The binder covers a surface of the target, an EsaB/YukD family protein from unclassified Bacillota, where a strand lies beside a helical stretch bearing both hydrophobic and charged side chains. The binder is a nanobody of 126 residues, numbered sequentially along the chain and not by an antibody scheme.

Target sequence: MKACQNVIVTLTIGDEQLDVELPAFLPVAEVNARVLEMLRALYPQVYGSCTAIRLYDQGAPIAESRTLASCGIWDGASLQGRAVLE

Starting nanobody: QVQLVESGGGLVQPGGSLRLSCAASGSIASINLQGWYRQAPGKQRELVAHINVFGDKNYADSVKGRFTISRDNAKNTVYLQMNSLKPEDTAVYYCNEYQLSISRGIIKLADMSDSWGQGTQVTVSS

Folding the sequences together gives this model.
């Protein structure tokens, strides 16, 4: 059966809430890197020197070696992001 | 596909100045982050400066006060003005652009891409 390639989620980071389309079958490490570059592009004063972002689903960190699909994360999910300083 | 062409590198004495240019063509991104990175021999590539579509800028600590990034939207060109150059600024400088698209209020990170120039050598020595 054909699997969805992408998922649309709401990403909450600080006071920002963004609707994003993420690749469902790439490692979460790659997803986190793309989220970081998005934040650098949108909010360079806050995230320009940030080196990593970690994603959370319902308060639990999403392991970077997994995929969003393997974690059961589908369209309409709400994820949280946190800057990983240093 | 965005194509980036750098120019303006060269040999300069300590304390001198250079202006790098990065001309972009083929850009269709709704949101972009444009910048300059550099790589010295035996070191990892490092961020020098970047600028977003809104004109917000960020600089590496090692270049603050000496380098200025700017953009001419009419020419689709990003500049790096490098003043008070030091030998430790010697590196290959790369222009870069990350491209994002937005469709119906959704930022399409699945389609995110980046483009890099070929690099331009900057050498600061007596």
């Amino acid at each position: 059966m054909k699997a969805c390639q992408n998922v649309i989620v709401t990403l909450t980071i600080g006071d920002e809430q963004l609707d994003v389309e993420l690749p469902a079958f790439l490692p979460v490490a790659e997803v986190n890197a793309r989220v970081l570059e998005m934040l650098r592009a949108l909010y360079p004063q806050v995230y320009g020197s940030c080196t990593a972002i970690r994603l959370y689903d319902q308060g639990a960190p999403i392991a970077e070696s997994r995929t969003l699909a393997s974690c059961g994360i589908w369209d309409g999910a709400s994820l949280q992001g946190r800057a990983v300083l240093e | 596909q965005v194509q980036l062409v750098e120019s303006g590198g060269g040999l300069v004495q300590p304390g001198g100045s250079l202006r790098l240019s990065c001309a972009a063509s083929g850009s269709i991104a709704s949101i972009n982050l444009q910048g300059w990175y550099r790589q010295a021999p035996g070191k990892q590539r490092e961020l020098v400066a970047h600028i977003n579509v809104f004109g917000d800028k960020n600089y590496a600590d090692s270049v603050k006060g000496r380098f200025t990034i700017s953009r001419d939207n009419a020419k689709n060109t990003v500049y790096l003005q490098m003043n008070s150059l030091k030998p430790e600024d010697t590196a290959v400088y790369y222009c870069n652009e990350y491209q994002l698209s937005i469709s119906r209020g959704i930022i399409k990170l699945a389609d995110m891409s980046d483009s890099w120039g070929q690099g331009t050598q900057v050498t600061v020595s007596s």

The nanobody's CDR3 runs along target strand residues D19 to P23 and reaches across to R34, E37 and M38, while CDR1 and CDR2 cover the target from R40 to G48. All structures and effects here come from computational prediction, and none is measured. Each candidate makes replacements in the nanobody and is compared with the current lead, initially the starting design.

## Candidate 1

What do L100F and M112R, both in CDR3, do to the starting design?

The candidate ranks about level with it, so neither is kept. F100 rests on target M38 as the leucine does. R112 gives up the methionine's packing on target R34 and E37 and puts a positive charge near R34, while binder K108 loses its salt bridge to target E21.

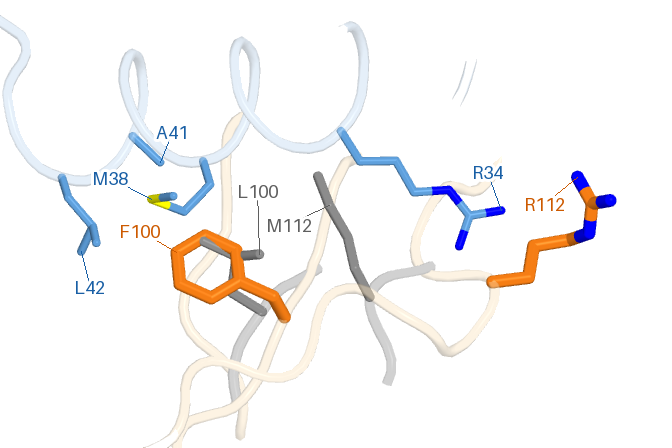
M112R and L100F near target R34, M38, A41 and L42, with the old binder laid onto the new pose, old side chains gray, new ones orange and target residues blue. Each close-up shows one of several predicted models, with close polar atoms joined by dashes; only those that persist from model to model count as bonds in the text.

## Candidate 2

How does the nanobody fare with D56N, L109K and D111R?

It is a far poorer predicted binder, with no reliable pose. In the current lead, L109 sits among target V20, L22, R34, V35 and M38. A lysine would put charge into this largely hydrophobic site, a plausible cause, though the other replacements may contribute.

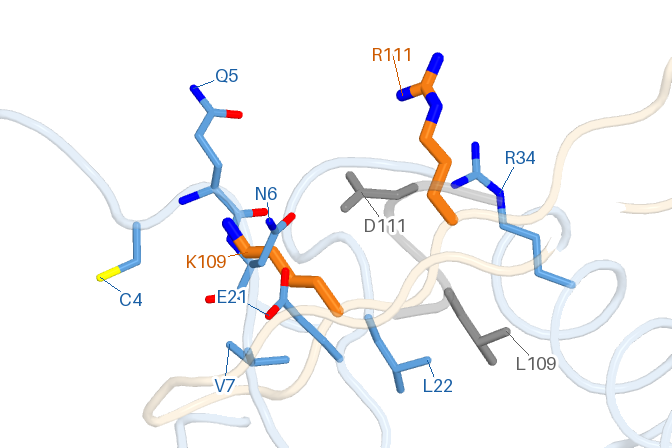
L109K and D111R laid onto the earlier pose, near target N6, E21, L22 and R34.

## Candidate 3

What follows from N58S, Y98R and I107H, spread over CDR2 and CDR3?

The candidate ranks far lower and cannot be placed with confidence. Binder I107 ordinarily pairs its backbone with target D19 and E21 and lays its side chain on M38, which a polar histidine may suit less well. Changes at binder N58, against target G48, and Y98, against target E37, could also matter.

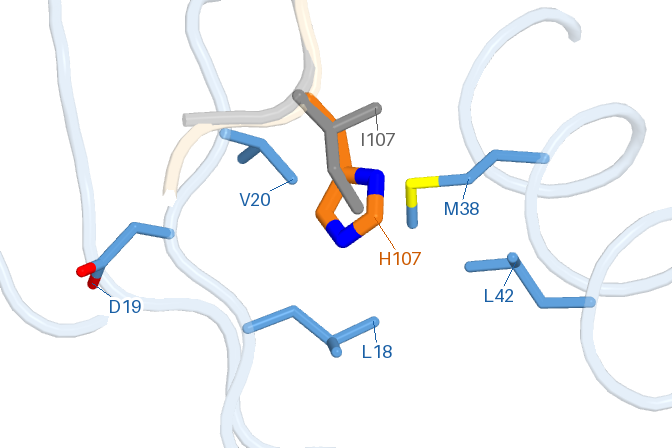
I107H among target D19, V20, M38 and L42.

## Candidate 4

What happens when CDR3 takes the neighboring replacements K108E and L109Q?

They are predicted to impair binding severely, leaving no trustworthy pose. Glutamate would turn the salt bridge between binder K108 and target E21 into a repulsion, and glutamine would bring a polar amide into the leucine's hydrophobic site. Either might be enough.

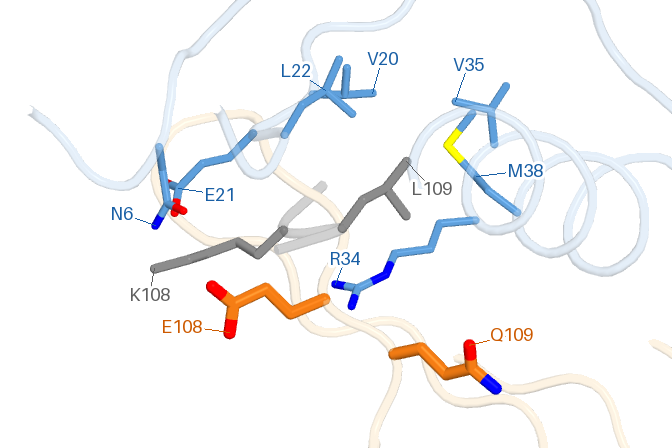
L109Q and K108E laid onto the earlier pose, beside target E21, L22, R34 and M38.

## Candidate 5

How does L33V in CDR1 work alongside M112N in CDR3?

The pair underperforms heavily in silico, and the docking is uncertain. Binder L33 lies against target R40 and A41, and M112 against R34 and E37. Both new side chains are shorter, so packing may be lost in separate parts of the interface.

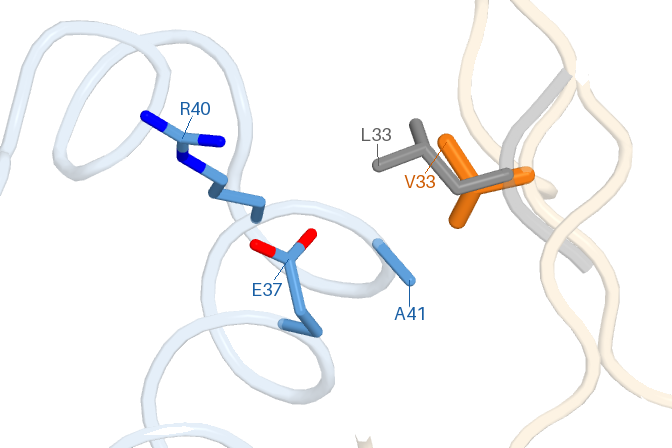
L33V laid onto the earlier pose, near target E37, R40 and A41.

## Candidate 6

Where do L33I, Y98R and L109E leave the design?

It is expected to be a much weaker binder, without a dependable pose. Burying glutamate in place of L109, against target L22, V35 and M38, would probably be costly. However, Y98R also appears in candidate 3, and isoleucine changes the shape presented to target A41, so the cause stays open.

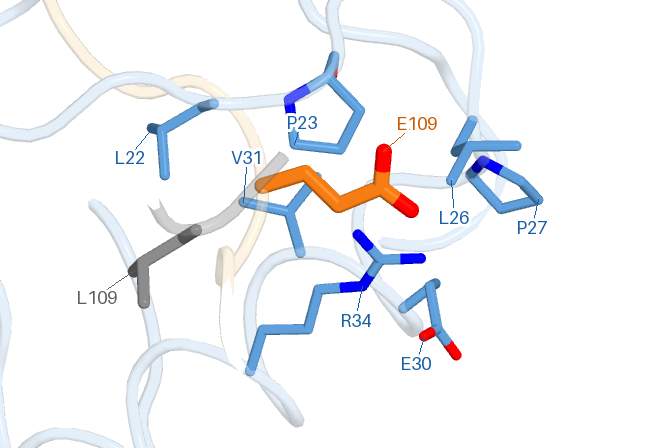
L109E laid onto the earlier pose, near target L22, P23, V31 and R34.

## Candidate 7

What is the effect of A110Q and M112E in CDR3?

The candidate ranks far lower, and no convincing complex emerges. Binder A110 touches target N6 and P23, with backbone hydrogen bonds to E21 and R34, which glutamine could in principle keep. Glutamate at binder position 112 would lie near the target's acidic E37, and repulsion there is one possible explanation.

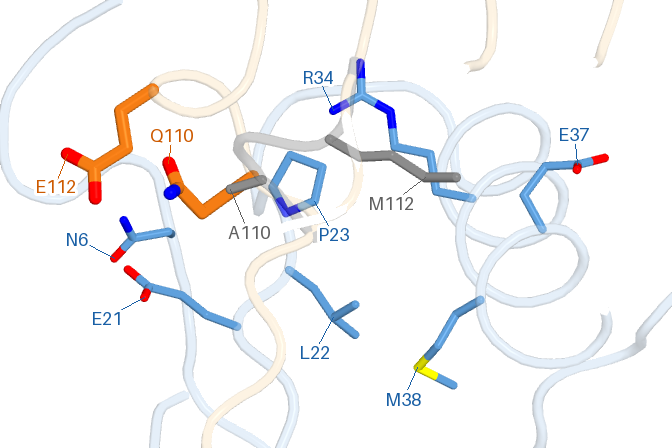
A110Q and M112E near target N6, P23, R34 and E37.

## Candidate 8

How do D56T, L109V and A110Y perform together?

They give a much poorer predicted binder whose placement is unreliable. Valine is hydrophobic but shorter than L109, and may underfill the space by target L22 and V35. Threonine also alters the binder's contact with target P44 and Q45, and tyrosine adds bulk near P23.

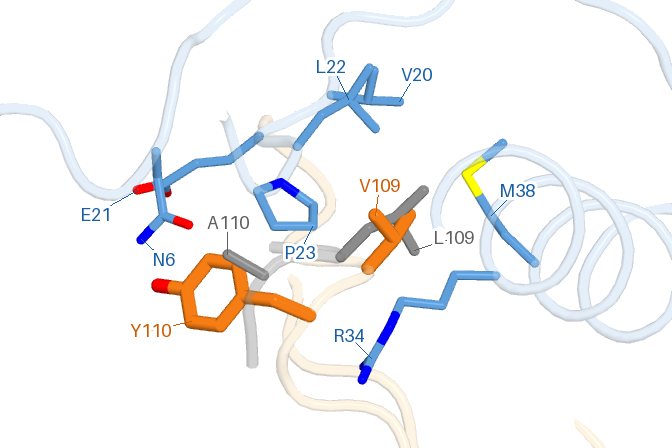
L109V and A110Y near target N6, L22, P23 and M38.

## Candidate 9

What if A110Y is paired with L100T?

Predicted binding is essentially unchanged, and the current lead stays. Y110 lies against target N6, E21 and P23 and keeps the backbone hydrogen bond to R34, so bulk here is unlikely to explain candidate 8 by itself. T100 loses hold of target M38, while the binder's framework Y37 gains a hydrogen bond to target R40.

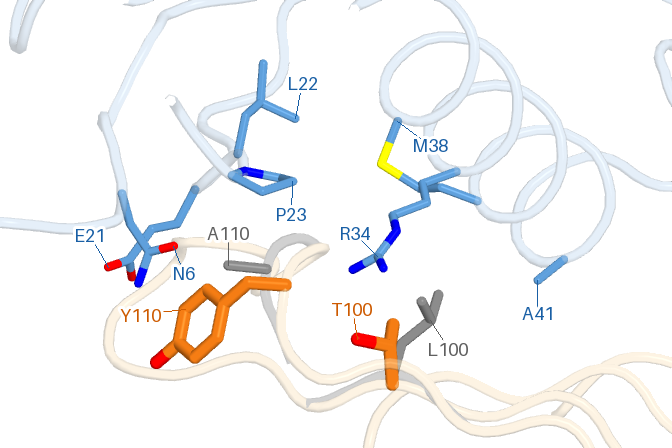
A110Y and L100T near target N6, E21, P23 and M38.

## Candidate 10

What comes of Y98L, I106R and K108N, all in CDR3?

The candidate outperforms the starting design in silico and becomes the current lead, carrying all three forward. L98 keeps the contact with target E37. R106 lies along target I8, D19 and V20, and N108 touches E21 without the lysine's salt bridge, which therefore appears dispensable.

Binder L100 now also reaches target A41, and I107 reaches L42, although some backbone pairing with the target strand is lost. Closer packing on the helix may explain the gain, but no single replacement can be credited.

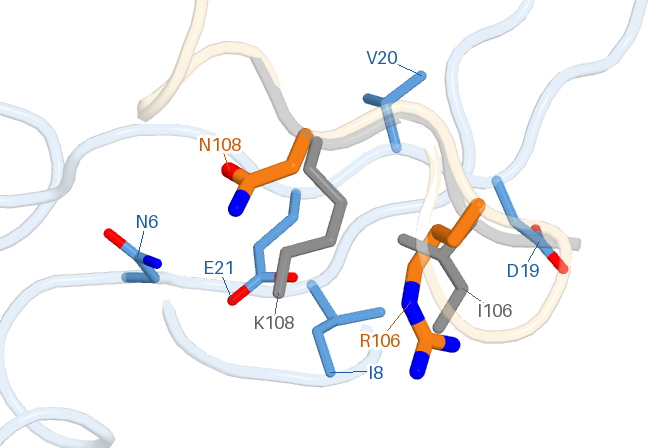
I106R and K108N beside target I8, D19, V20 and E21.

## Candidate 11

How does the current lead respond to L33W and D56Y?

It becomes a far poorer predicted binder, with no credible pose. Tryptophan may crowd target R40 and A41, where binder L33 fits. Tyrosine replaces a small acidic side chain that touches target P44 and, in the current lead, hydrogen bonds to Q45.

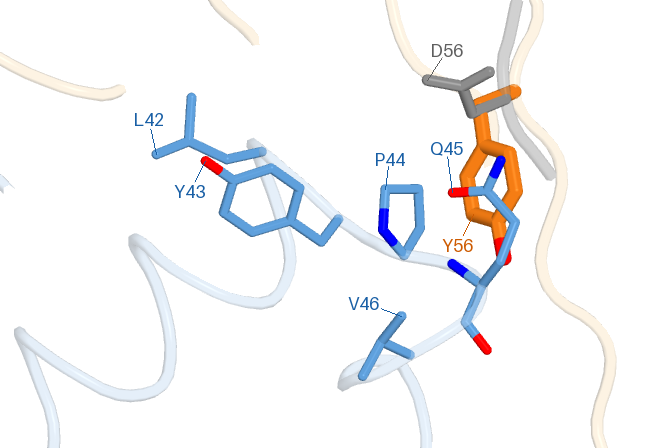
D56Y laid onto the earlier pose, near target L42, P44 and Q45.

## Candidate 12

What do L33M and N108P bring?

They are predicted to impair binding greatly, though a pose is retained. M33 still meets target R40 and A41, and P108 still meets E21. Binder I107 loses target L42 and M112 loses R34, but other contacts appear, so the contacts do not readily explain so large a drop.

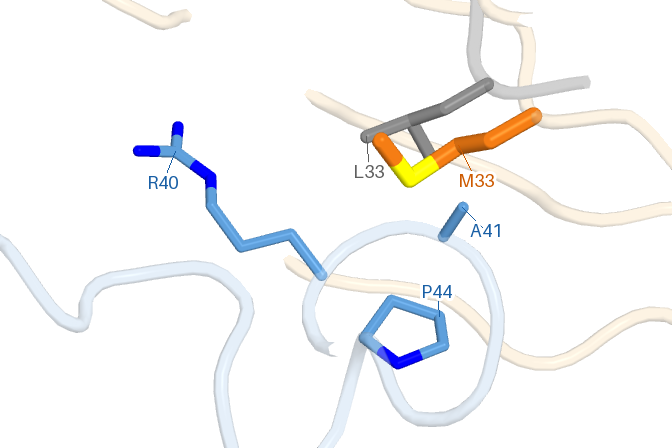
L33M beside target R40, A41 and P44.

## Candidate 13

What happens when R106I restores the original isoleucine, together with S113T?

The candidate ranks about the same and is not adopted. I106 covers target I8, D19, V20 and E21, and backbone pairing with the strand returns as the added contacts with A41 and L42 fade. Binder position 113 has no consistent target contact with either side chain. This suggests that arginine at 106 is not essential to candidate 10's gain.

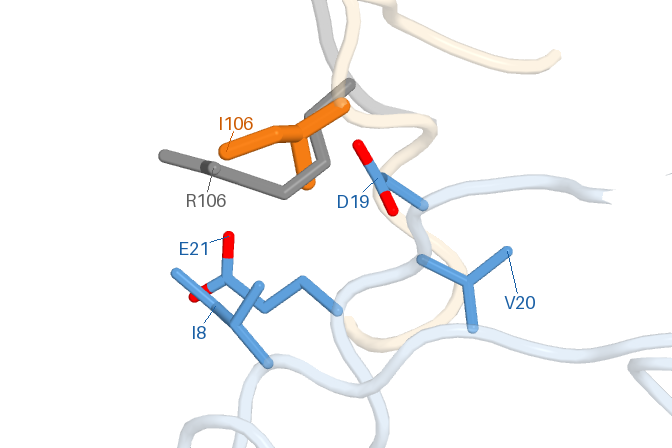
R106I beside target I8, D19, V20 and E21.

## Candidate 14

How do L33F, N58D and R106V, one in each CDR, compare?

The result is expected to be a weaker binder than the current lead. V106 makes the same contacts as isoleucine, so the cause may lie elsewhere. F33 shifts from target R40 toward L42, and D58 loses the asparagine's contact with G48 and hydrogen bond to S49. Binder N52 also loses its hydrogen bond to the backbone of target A41.

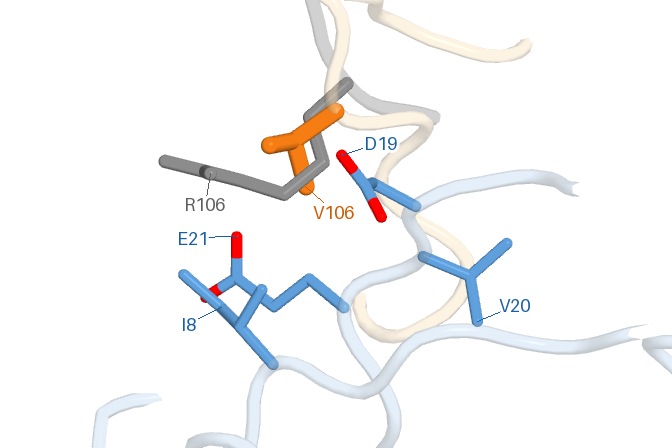
R106V beside target I8, D19, V20 and E21.

## Candidate 15

What is the result of N52P in CDR2 with N108T in CDR3?

The candidate ranks far lower, and its position on the target is unresolved. Proline cannot donate the hydrogen bond that binder N52 makes to the backbone of target A41, and it may distort CDR2. The part played by threonine, beside target E21, cannot be separated out.

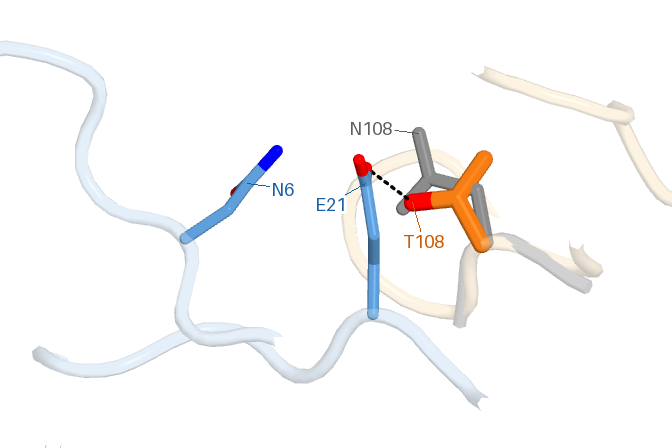
N108T near target N6 and E21.

## Candidate 16

How does the design do with D56E, I107V and N108P?

It underperforms by a wide margin in silico, with no secure pose. Valine shortens the binder side chain that reaches target M38 and L42, and glutamate lengthens the one bonded to Q45. N108P is shared with candidate 12, which suggests, without proving, that proline suits this stretch of CDR3 poorly.

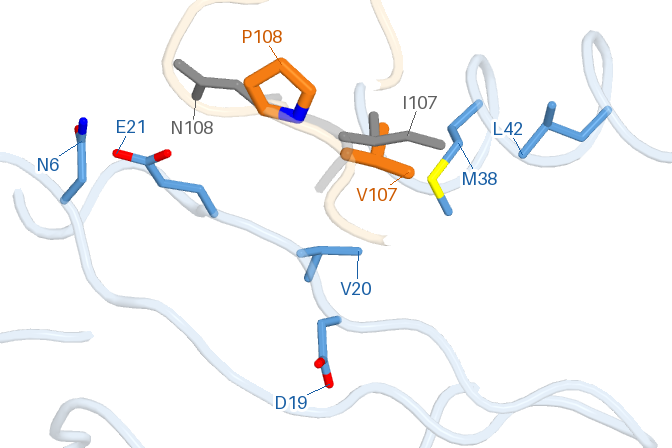
I107V and N108P near target D19, E21, M38 and L42.

## Candidate 17

What do L100I, R106H and N108V do within CDR3?

They are predicted to impair binding sharply, and the complex is poorly defined. Isoleucine reshapes the contact with target M38 and A41, histidine sets a ring by I8 and D19, and valine removes a polar group beside E21. The old contacts single out none of these.

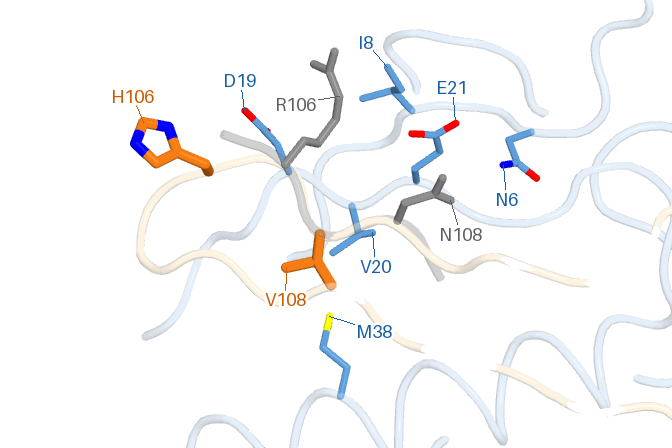
R106H and N108V near target I8, D19, V20 and E21.

## Candidate 18

What follows from I31L in CDR1 and N52R in CDR2?

The candidate is expected to be a much weaker binder and has no well-supported pose. Leucine is a mild change for binder I31, which touches target L42. Arginine is much longer than N52 and may be unable to fit by target P44 while bonding to the backbone of A41.

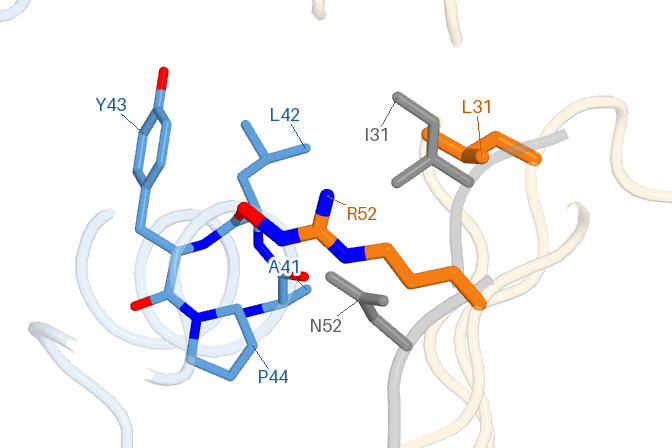
N52R and I31L near target A41, L42 and P44.

## Candidate 19

What do L100F and M112R, the pair from candidate 1, do in the current lead?

Here they give a better predicted binder, and both are kept. F100 spans target E37 and M38. R112 is still near the like charge of target R34, but now packs against R34 and E37 and forms a salt bridge with E37. Binder N52 adds a hydrogen bond to the backbone of target L42.

The same pair is neutral in the starting design, so its effect depends on the replacements from candidate 10. Perhaps L98, smaller than tyrosine, leaves more room around target E37.

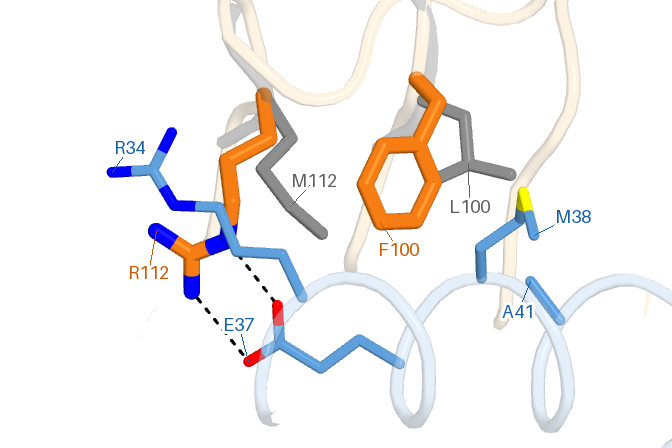
M112R and L100F beside target R34, E37, M38 and A41.

## The resulting design

Candidate 19 is the best overall, carrying Y98L, L100F, I106R, K108N and M112R. It ranks higher than the starting design, and its predicted interface is moderately confident.

Final nanobody: QVQLVESGGGLVQPGGSLRLSCAASGSIASINLQGWYRQAPGKQRELVAHINVFGDKNYADSVKGRFTISRDNAKNTVYLQMNSLKPEDTAVYYCNELQFSISRGRINLADRSDSWGQGTQVTVSS

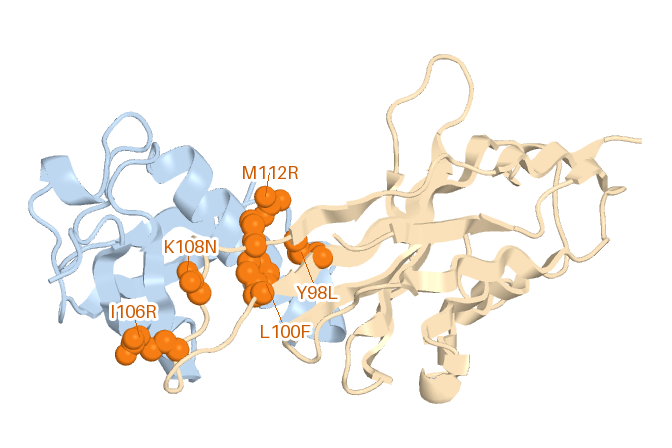
The whole final complex, with the target pale blue, the binder pale orange and the side chains that differ from the start as orange spheres.

## What this target wants

The predictions favor a CDR3 whose backbone pairs with target D19 and E21, with hydrophobic I107 on target M38 and L109 among L22, R34, V35 and M38. Around target E37, they favor binder L98, F100 and a positive R112 in combination. Farther along the helix, they favor binder I31 and L33 against target A41, and a compact hydrogen bond donor, N52, reaching the target backbone.

Binder position 106 accepts arginine or isoleucine, and 110 can take tyrosine. Neutral asparagine serves at 108, with no need for a salt bridge to target E21.

The predictions discourage charged, polar or smaller side chains at binder position 109, proline at 52 or 108, acidic residues facing target E21 or E37 from 108 or 112, and departures from binder L33, D56 and N58. Because every candidate combines replacements, these cautions are inferences from groups of changes.